The target was a bacterial KTSC domain-containing protein.

Target sequence: MIKRKQIESSILNSIGYDSESEILEIELKKPKQVRQYYNFSKDTWKEFEDTDSKGLYFLKYIKDQYDELRFAKR

Starting nanobody, numbered sequentially along the chain: EVQLVESGGGLVQPGGSLRLSCAASGFTFSSYIMSWVRQAPGKGLEWIGRIFKSGTIIYNPSLESLVTISRDNSKNTLYLQMNSLRAEDTATYYCARDTGIVGVSPLDNLDYWGQGTTVTVSS

Predicted structure:
Amino acid sequence: MIKRKQIESSILNSIGYDSESEILEIELKKPKQVRQYYNFSKDTWKEFEDTDSKGLYFLKYIKDQYDELRFAKR
Amino acid sequence: EVQLVESGGGLVQPGGSLRLSCAASGFTFSSYIMSWVRQAPGKGLEWIGRIFKSGTIIYNPSLESLVTISRDNSKNTLYLQMNSLRAEDTATYYCARDTGIVGVSPLDNLDYWGQGTTVTVSS
């Protein structure tokens, strides 16, 4: 189970990362949905975590760039 | 039209190995997550695992040590390698196209199924 932290973003509610499995987990606001992104490197996570706008970073560099699962409930 | 055709089933002795194939047509195979499912005689469906378009795999934890899923996108083919087979691995094995939308069960993800290939593990 990946622990998420709430963030300030117009499109993301929370983000979390598991470095051992290299899975990024994102909770979207609209649609209200949890998505997992696979093979997400530690270096890319550090860049994402450090960026000023996590929503913009997600749209530009993460969305549609990784193996993805979408969860109806989480 | 979407078609999935499994092959490679048959009779195998306990401790043996077998590789199943699933030939896909009627869709862009390289763009889809694919799953393997099995059904033992008189039992329910058991999800084996899924493979992403990149080759990353998620297994059913109870089966992870027994199977290896792979794909060849250039041949539109999905594979299931099974080793150290036991009598309880006797089942019909299905490949299925996986939407990547997780419901209550991994089986809820699956929108198109093959007809299955039967594996019998017996001395």

All structures and binding outcomes here were computed, not measured.

In trial 1, the binder took on F52R, and its predicted engagement with the target was severely impaired. In the starting design, the first reference, Phe52 of CDR2 lay against the target's Tyr38, Asp67 and Leu69. With arginine, no reliable complex emerged, suggesting that a flexible, charged chain could not replace the ring, even beside an aspartate.

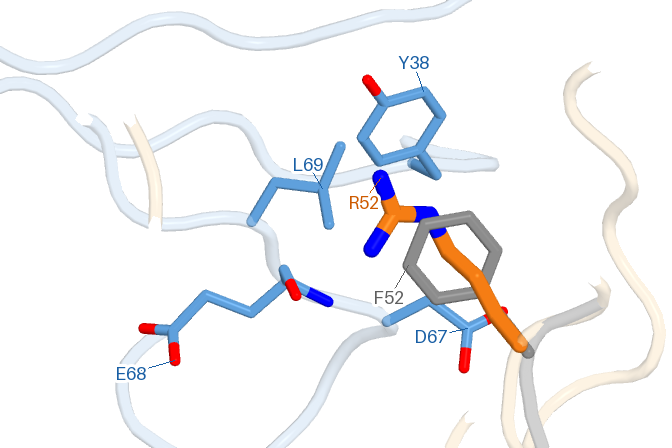
F52R laid onto the earlier design's pose, with the old side chain gray, the new one orange and target residues Tyr38, Asp67, Glu68 and Leu69 blue. Throughout, dashed lines are the polar contacts of just the one model drawn; a bond that most other predictions lack is treated as absent in the text.

I101F, in trial 2, seemed to leave predicted affinity intact. Ile101 of CDR3 only grazed the target's Arg70, whereas phenylalanine rested against Arg70, Phe71 and Ala72. Binder Thr99 gained a backbone hydrogen bond to Arg70, but binder Val102 lost its backbone bond to Ala72. These changes may have cancelled out, and the edit was not kept.

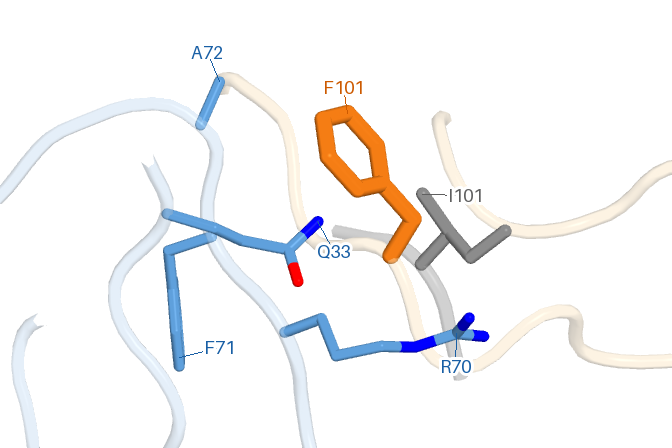
I101F with target residues Gln33, Arg70, Phe71 and Ala72.

When S54R was modeled in trial 3, the complex was stabilized. Ser54 of CDR2 had hydrogen-bonded to the target's Asp67. Arginine stretched along that loop from Gln65 to Asp67 and hydrogen-bonded to the backbone of Asp64 and Tyr66, while its own backbone bonded to Asp67. Binder Gly55 and Thr56 also gained backbone bonds to Asp67, and Thr56 settled against target Tyr38. Arginine's reach and hydrogen-bond donors probably suited the loop's carbonyls. This variant became the reference.

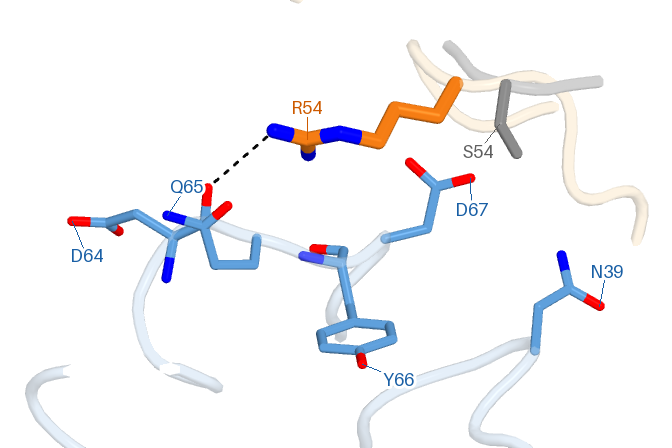
S54R with target residues Asn39 and Asp64 through Asp67.

Note re R54N, trial 4: it greatly weakened predicted affinity. The variant could not be placed on the target with confidence. Asparagine, like serine, was presumably too short to reproduce arginine's contacts along the target's Asp64 to Asp67 loop, though that alone would not explain so large a drop. Arg54 stayed.

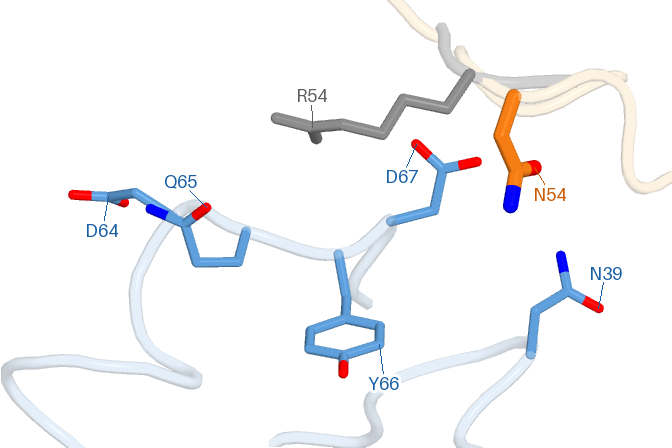
R54N with target residues Asn39 and Asp64 through Asp67.

Once the binder took on G103Y and V104D in trial 5, its predicted engagement was enhanced. In CDR3, Gly103 had hardly reached the target's Ala72, and Val104 had no consistent partner. Tyr103 now leaned on Ala72 and Asp104 formed a salt bridge with target Lys73, although binder Gly55 lost its bond to target Asp67. Added packing, charge pairing or both could have helped, but neither edit was tested alone. Both entered the reference.

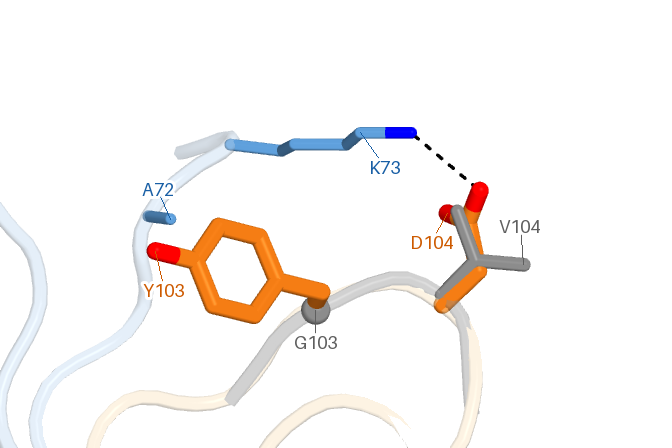
G103Y and V104D with target residues Ala72 and Lys73.

F52T, in trial 6, appeared to diminish predicted affinity sharply. The reference's Phe52 covered the target's Tyr38, Asp67, Glu68 and Leu69, while the threonine variant gave no dependable binding geometry. Together with the arginine result, this suggested that the patch favored a broad nonpolar ring. Phe52 was retained.

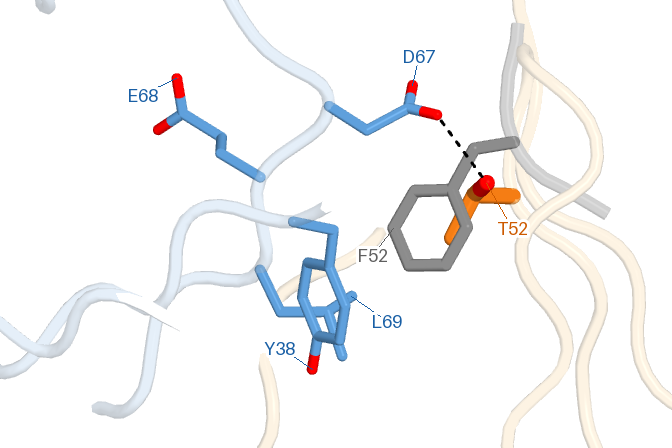
F52T with target residues Tyr38, Asp67, Glu68 and Leu69.

When G100E was modeled in trial 7, the complex was destabilized. Gly100 of CDR3 paired backbone to backbone with Arg70, in a target strand. Glutamate kept that bond and added a salt bridge to Arg70, but sat close to the like-charged target Glu68. Elsewhere, binder Gly55 regained its bond to target Asp67, and binder Ile101 met target Ala72. Repulsion or the loss of glycine's flexibility may have outweighed these gains, and the edit was dropped.

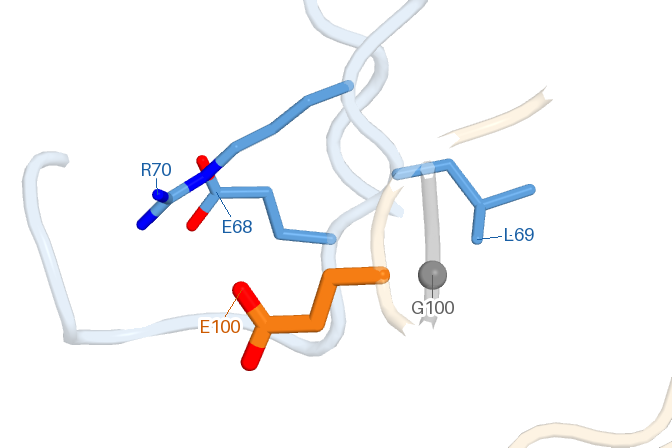
G100E with target residues Glu68, Leu69 and Arg70.

Note re G100Y, trial 8: computed affinity fell steeply. Tyrosine preserved the backbone bond to target Arg70 and also lay against that residue, so the contacts did not explain the loss. Since both a charged and a neutral replacement fared worse, glycine's small size or backbone freedom probably mattered. Gly100 stayed.

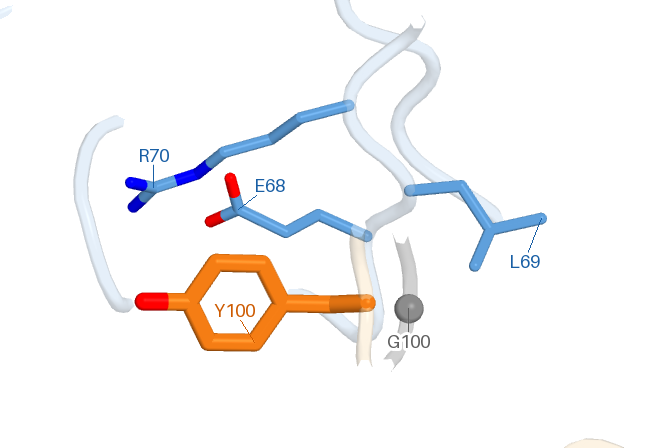
G100Y with target residues Glu68, Leu69 and Arg70.

With I33E in trial 9, the binder's expected engagement was badly impaired. Ile33 of CDR1 had lightly brushed the target's Glu68 and Leu69, and glutamate put a negative charge near target Asp67. Repulsion from this acidic stretch was the likely cost, despite added backbone bonds from binder Gly55 and Thr99 to target Asp67 and Arg70, respectively. The reference was unchanged.

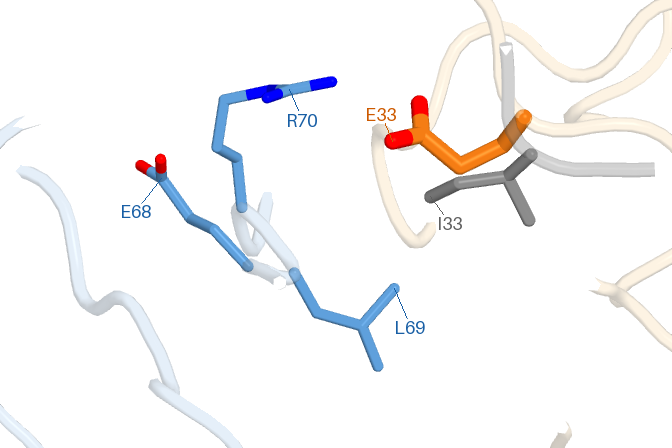
I33E with target residues Glu68, Leu69 and Arg70.

I101Y, in trial 10, seemed to leave modeled affinity about where it was. Binder Ile101 had only marginal contact with the target's Arg70 and Ala72, and tyrosine lay more fully against Arg70. As with phenylalanine, an aromatic ring here brought no evident advantage, and Ile101 was kept.

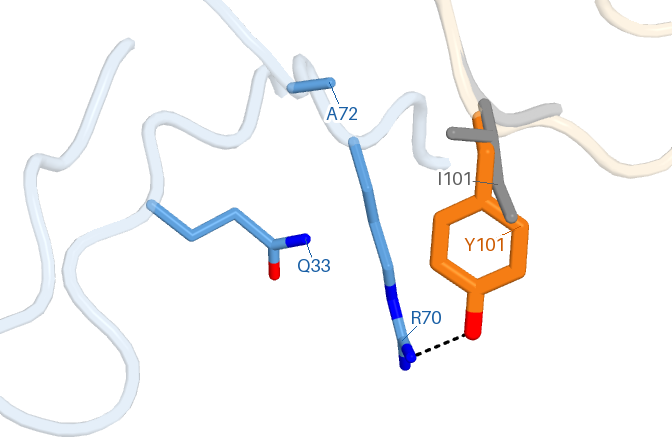
I101Y with target residues Gln33, Arg70 and Ala72.

When G55H was modeled in trial 11, the complex was essentially unaffected. Glycine and histidine at this CDR2 position both just skimmed the target's Asp67. There was apparently room for a side chain but little for it to grip. The edit was not carried forward.

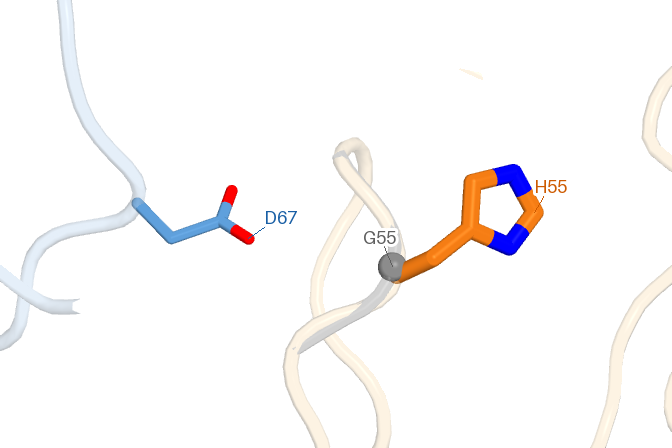
G55H with target residue Asp67.

Note re K53P, trial 12: it improved predicted affinity. Lysine and proline alike made only glancing contact with the target's Asp67, so the contacts offered no explanation. Proline restricts the backbone and may have steadied CDR2 between the binder's Phe52 and Arg54. Pro53 joined the reference.

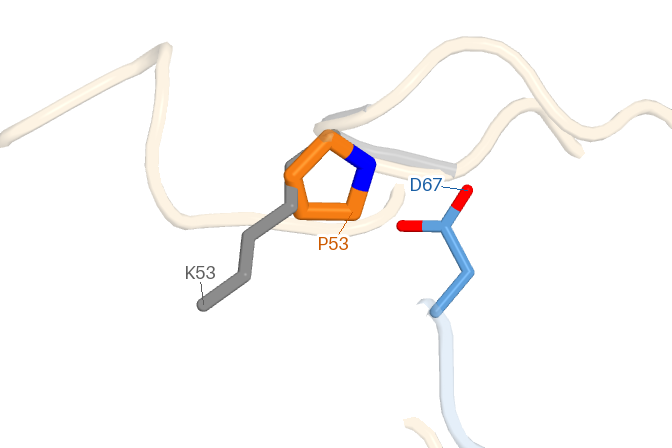
K53P with target residue Asp67.

When the binder took on F52I and V102L in trial 13, its predicted engagement was heavily impaired. In the reference, Phe52 occupied the target patch around Tyr38, while Val102 of CDR3 touched target Leu69 and Phe71 and made backbone bonds with Arg70 and Ala72. The variant had no trustworthy placement. Earlier losses at position 52 made F52I a plausible cause, but the effect of V102L could not be separated. Neither was kept.

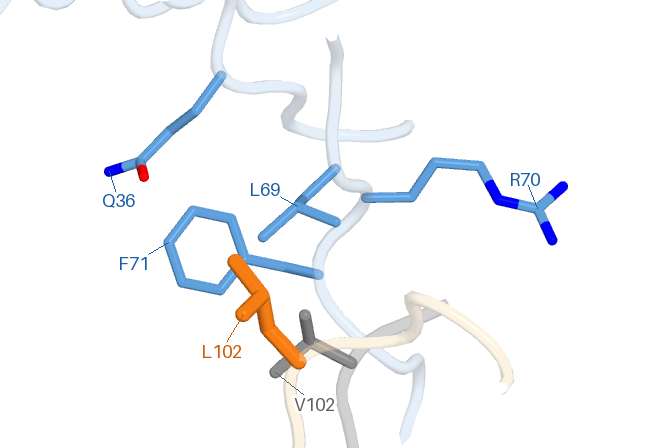
V102L with target residues Gln36, Leu69, Arg70 and Phe71.

V102Q, in trial 14, seemed to enhance predicted affinity. Like valine, glutamine rested on the target's Leu69 and Phe71 and paired with the backbone of Arg70 and Ala72. Elsewhere, the bond from binder Arg54 to the backbone of target Tyr66, which had lapsed in the reference, reappeared. Glutamine's methylene groups may have preserved the packing, but the local contacts did not account for the gain. This variant became the reference.

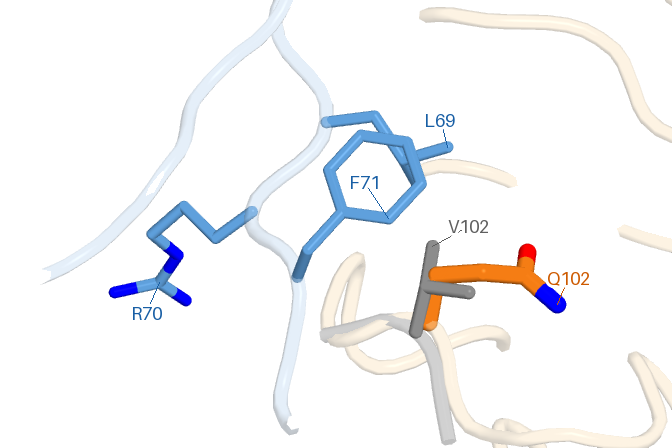
V102Q with target residues Leu69, Arg70 and Phe71.

When I58F was modeled in trial 15, the complex was about as stable as before. Both side chains at this CDR2 position sat against the target's Tyr38, suggesting that either an aliphatic or an aromatic group could supply the contact. Ile58 remained.

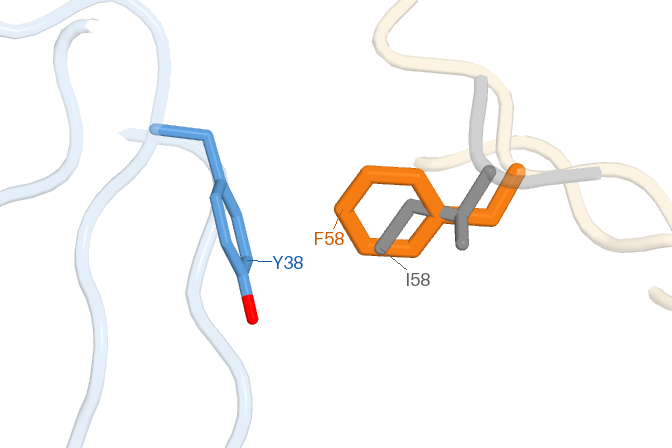
I58F with target residue Tyr38.

Note re I101N, trial 16: it weakened predicted affinity by a wide margin. Binder Ile101 had by now settled against target Ala72, whereas asparagine hydrogen-bonded to target Arg70. Binder Thr99 gained a backbone bond to Arg70, and binder Gln102 lost its backbone bond with Ala72. I101F had made the same trade harmlessly in an earlier reference, so the loss of nonpolar bulk was the likelier cause. The edit was discarded.

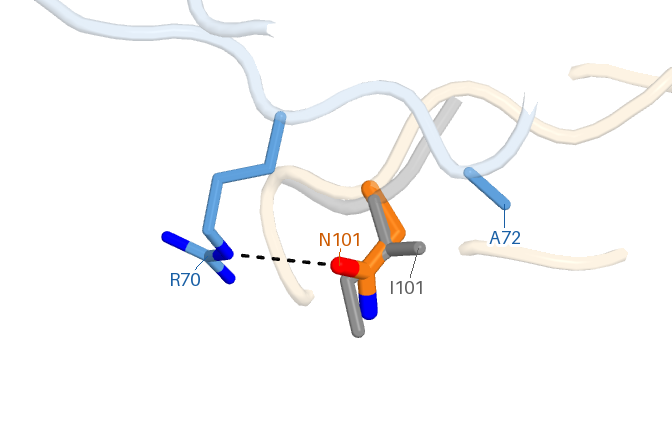
I101N with target residues Arg70 and Ala72.

The best design overall came from trial 14. It carried K53P, S54R, V102Q, G103Y and V104D, had a confidently modeled interface, and was predicted to bind far better than the start.

Final sequence: EVQLVESGGGLVQPGGSLRLSCAASGFTFSSYIMSWVRQAPGKGLEWIGRIFPRGTIIYNPSLESLVTISRDNSKNTLYLQMNSLRAEDTATYYCARDTGIQYDSPLDNLDYWGQGTTVTVSS

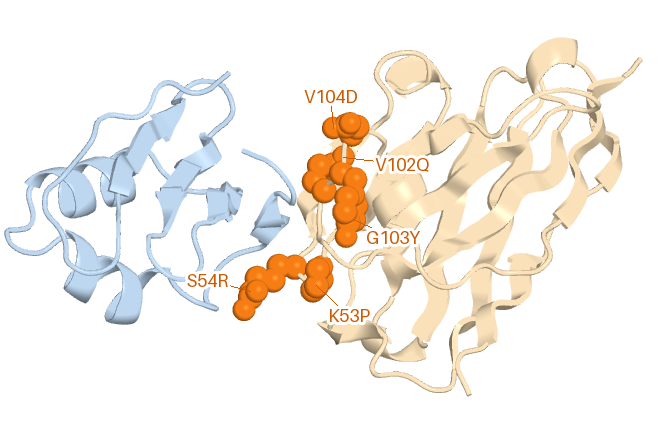
The final complex, with the target pale blue, the binder pale orange and side chains that differ from the start as orange spheres.

Overall, the predictions favored a binder that held this target through CDR2 and CDR3. In CDR2, they favored an aromatic Phe52 against target Tyr38 and Asp67 through Leu69, a long hydrogen-bond donor, Arg54, along the target's Asp64 to Asp67 loop, and proline between the two. Binder Gly55 and Thr56 bonded to target Asp67, with Thr56 also reaching Asn39, while either isoleucine or phenylalanine at binder position 58 served against target Tyr38.

In CDR3, they favored glycine at 100, a sizeable hydrophobic or aromatic residue at 101 and glutamine over valine at 102, with backbone pairing to target Arg70 and Ala72. Binder Tyr103 and Asp104 were favored as a pair, although the salt bridge to target Lys73 was not among the final model's contacts. The predictions argued against replacing the binder's Phe52 or Gly100, shortening its Arg54, putting a small polar residue at 101, or bringing acidic side chains near the target's Asp67 and Glu68.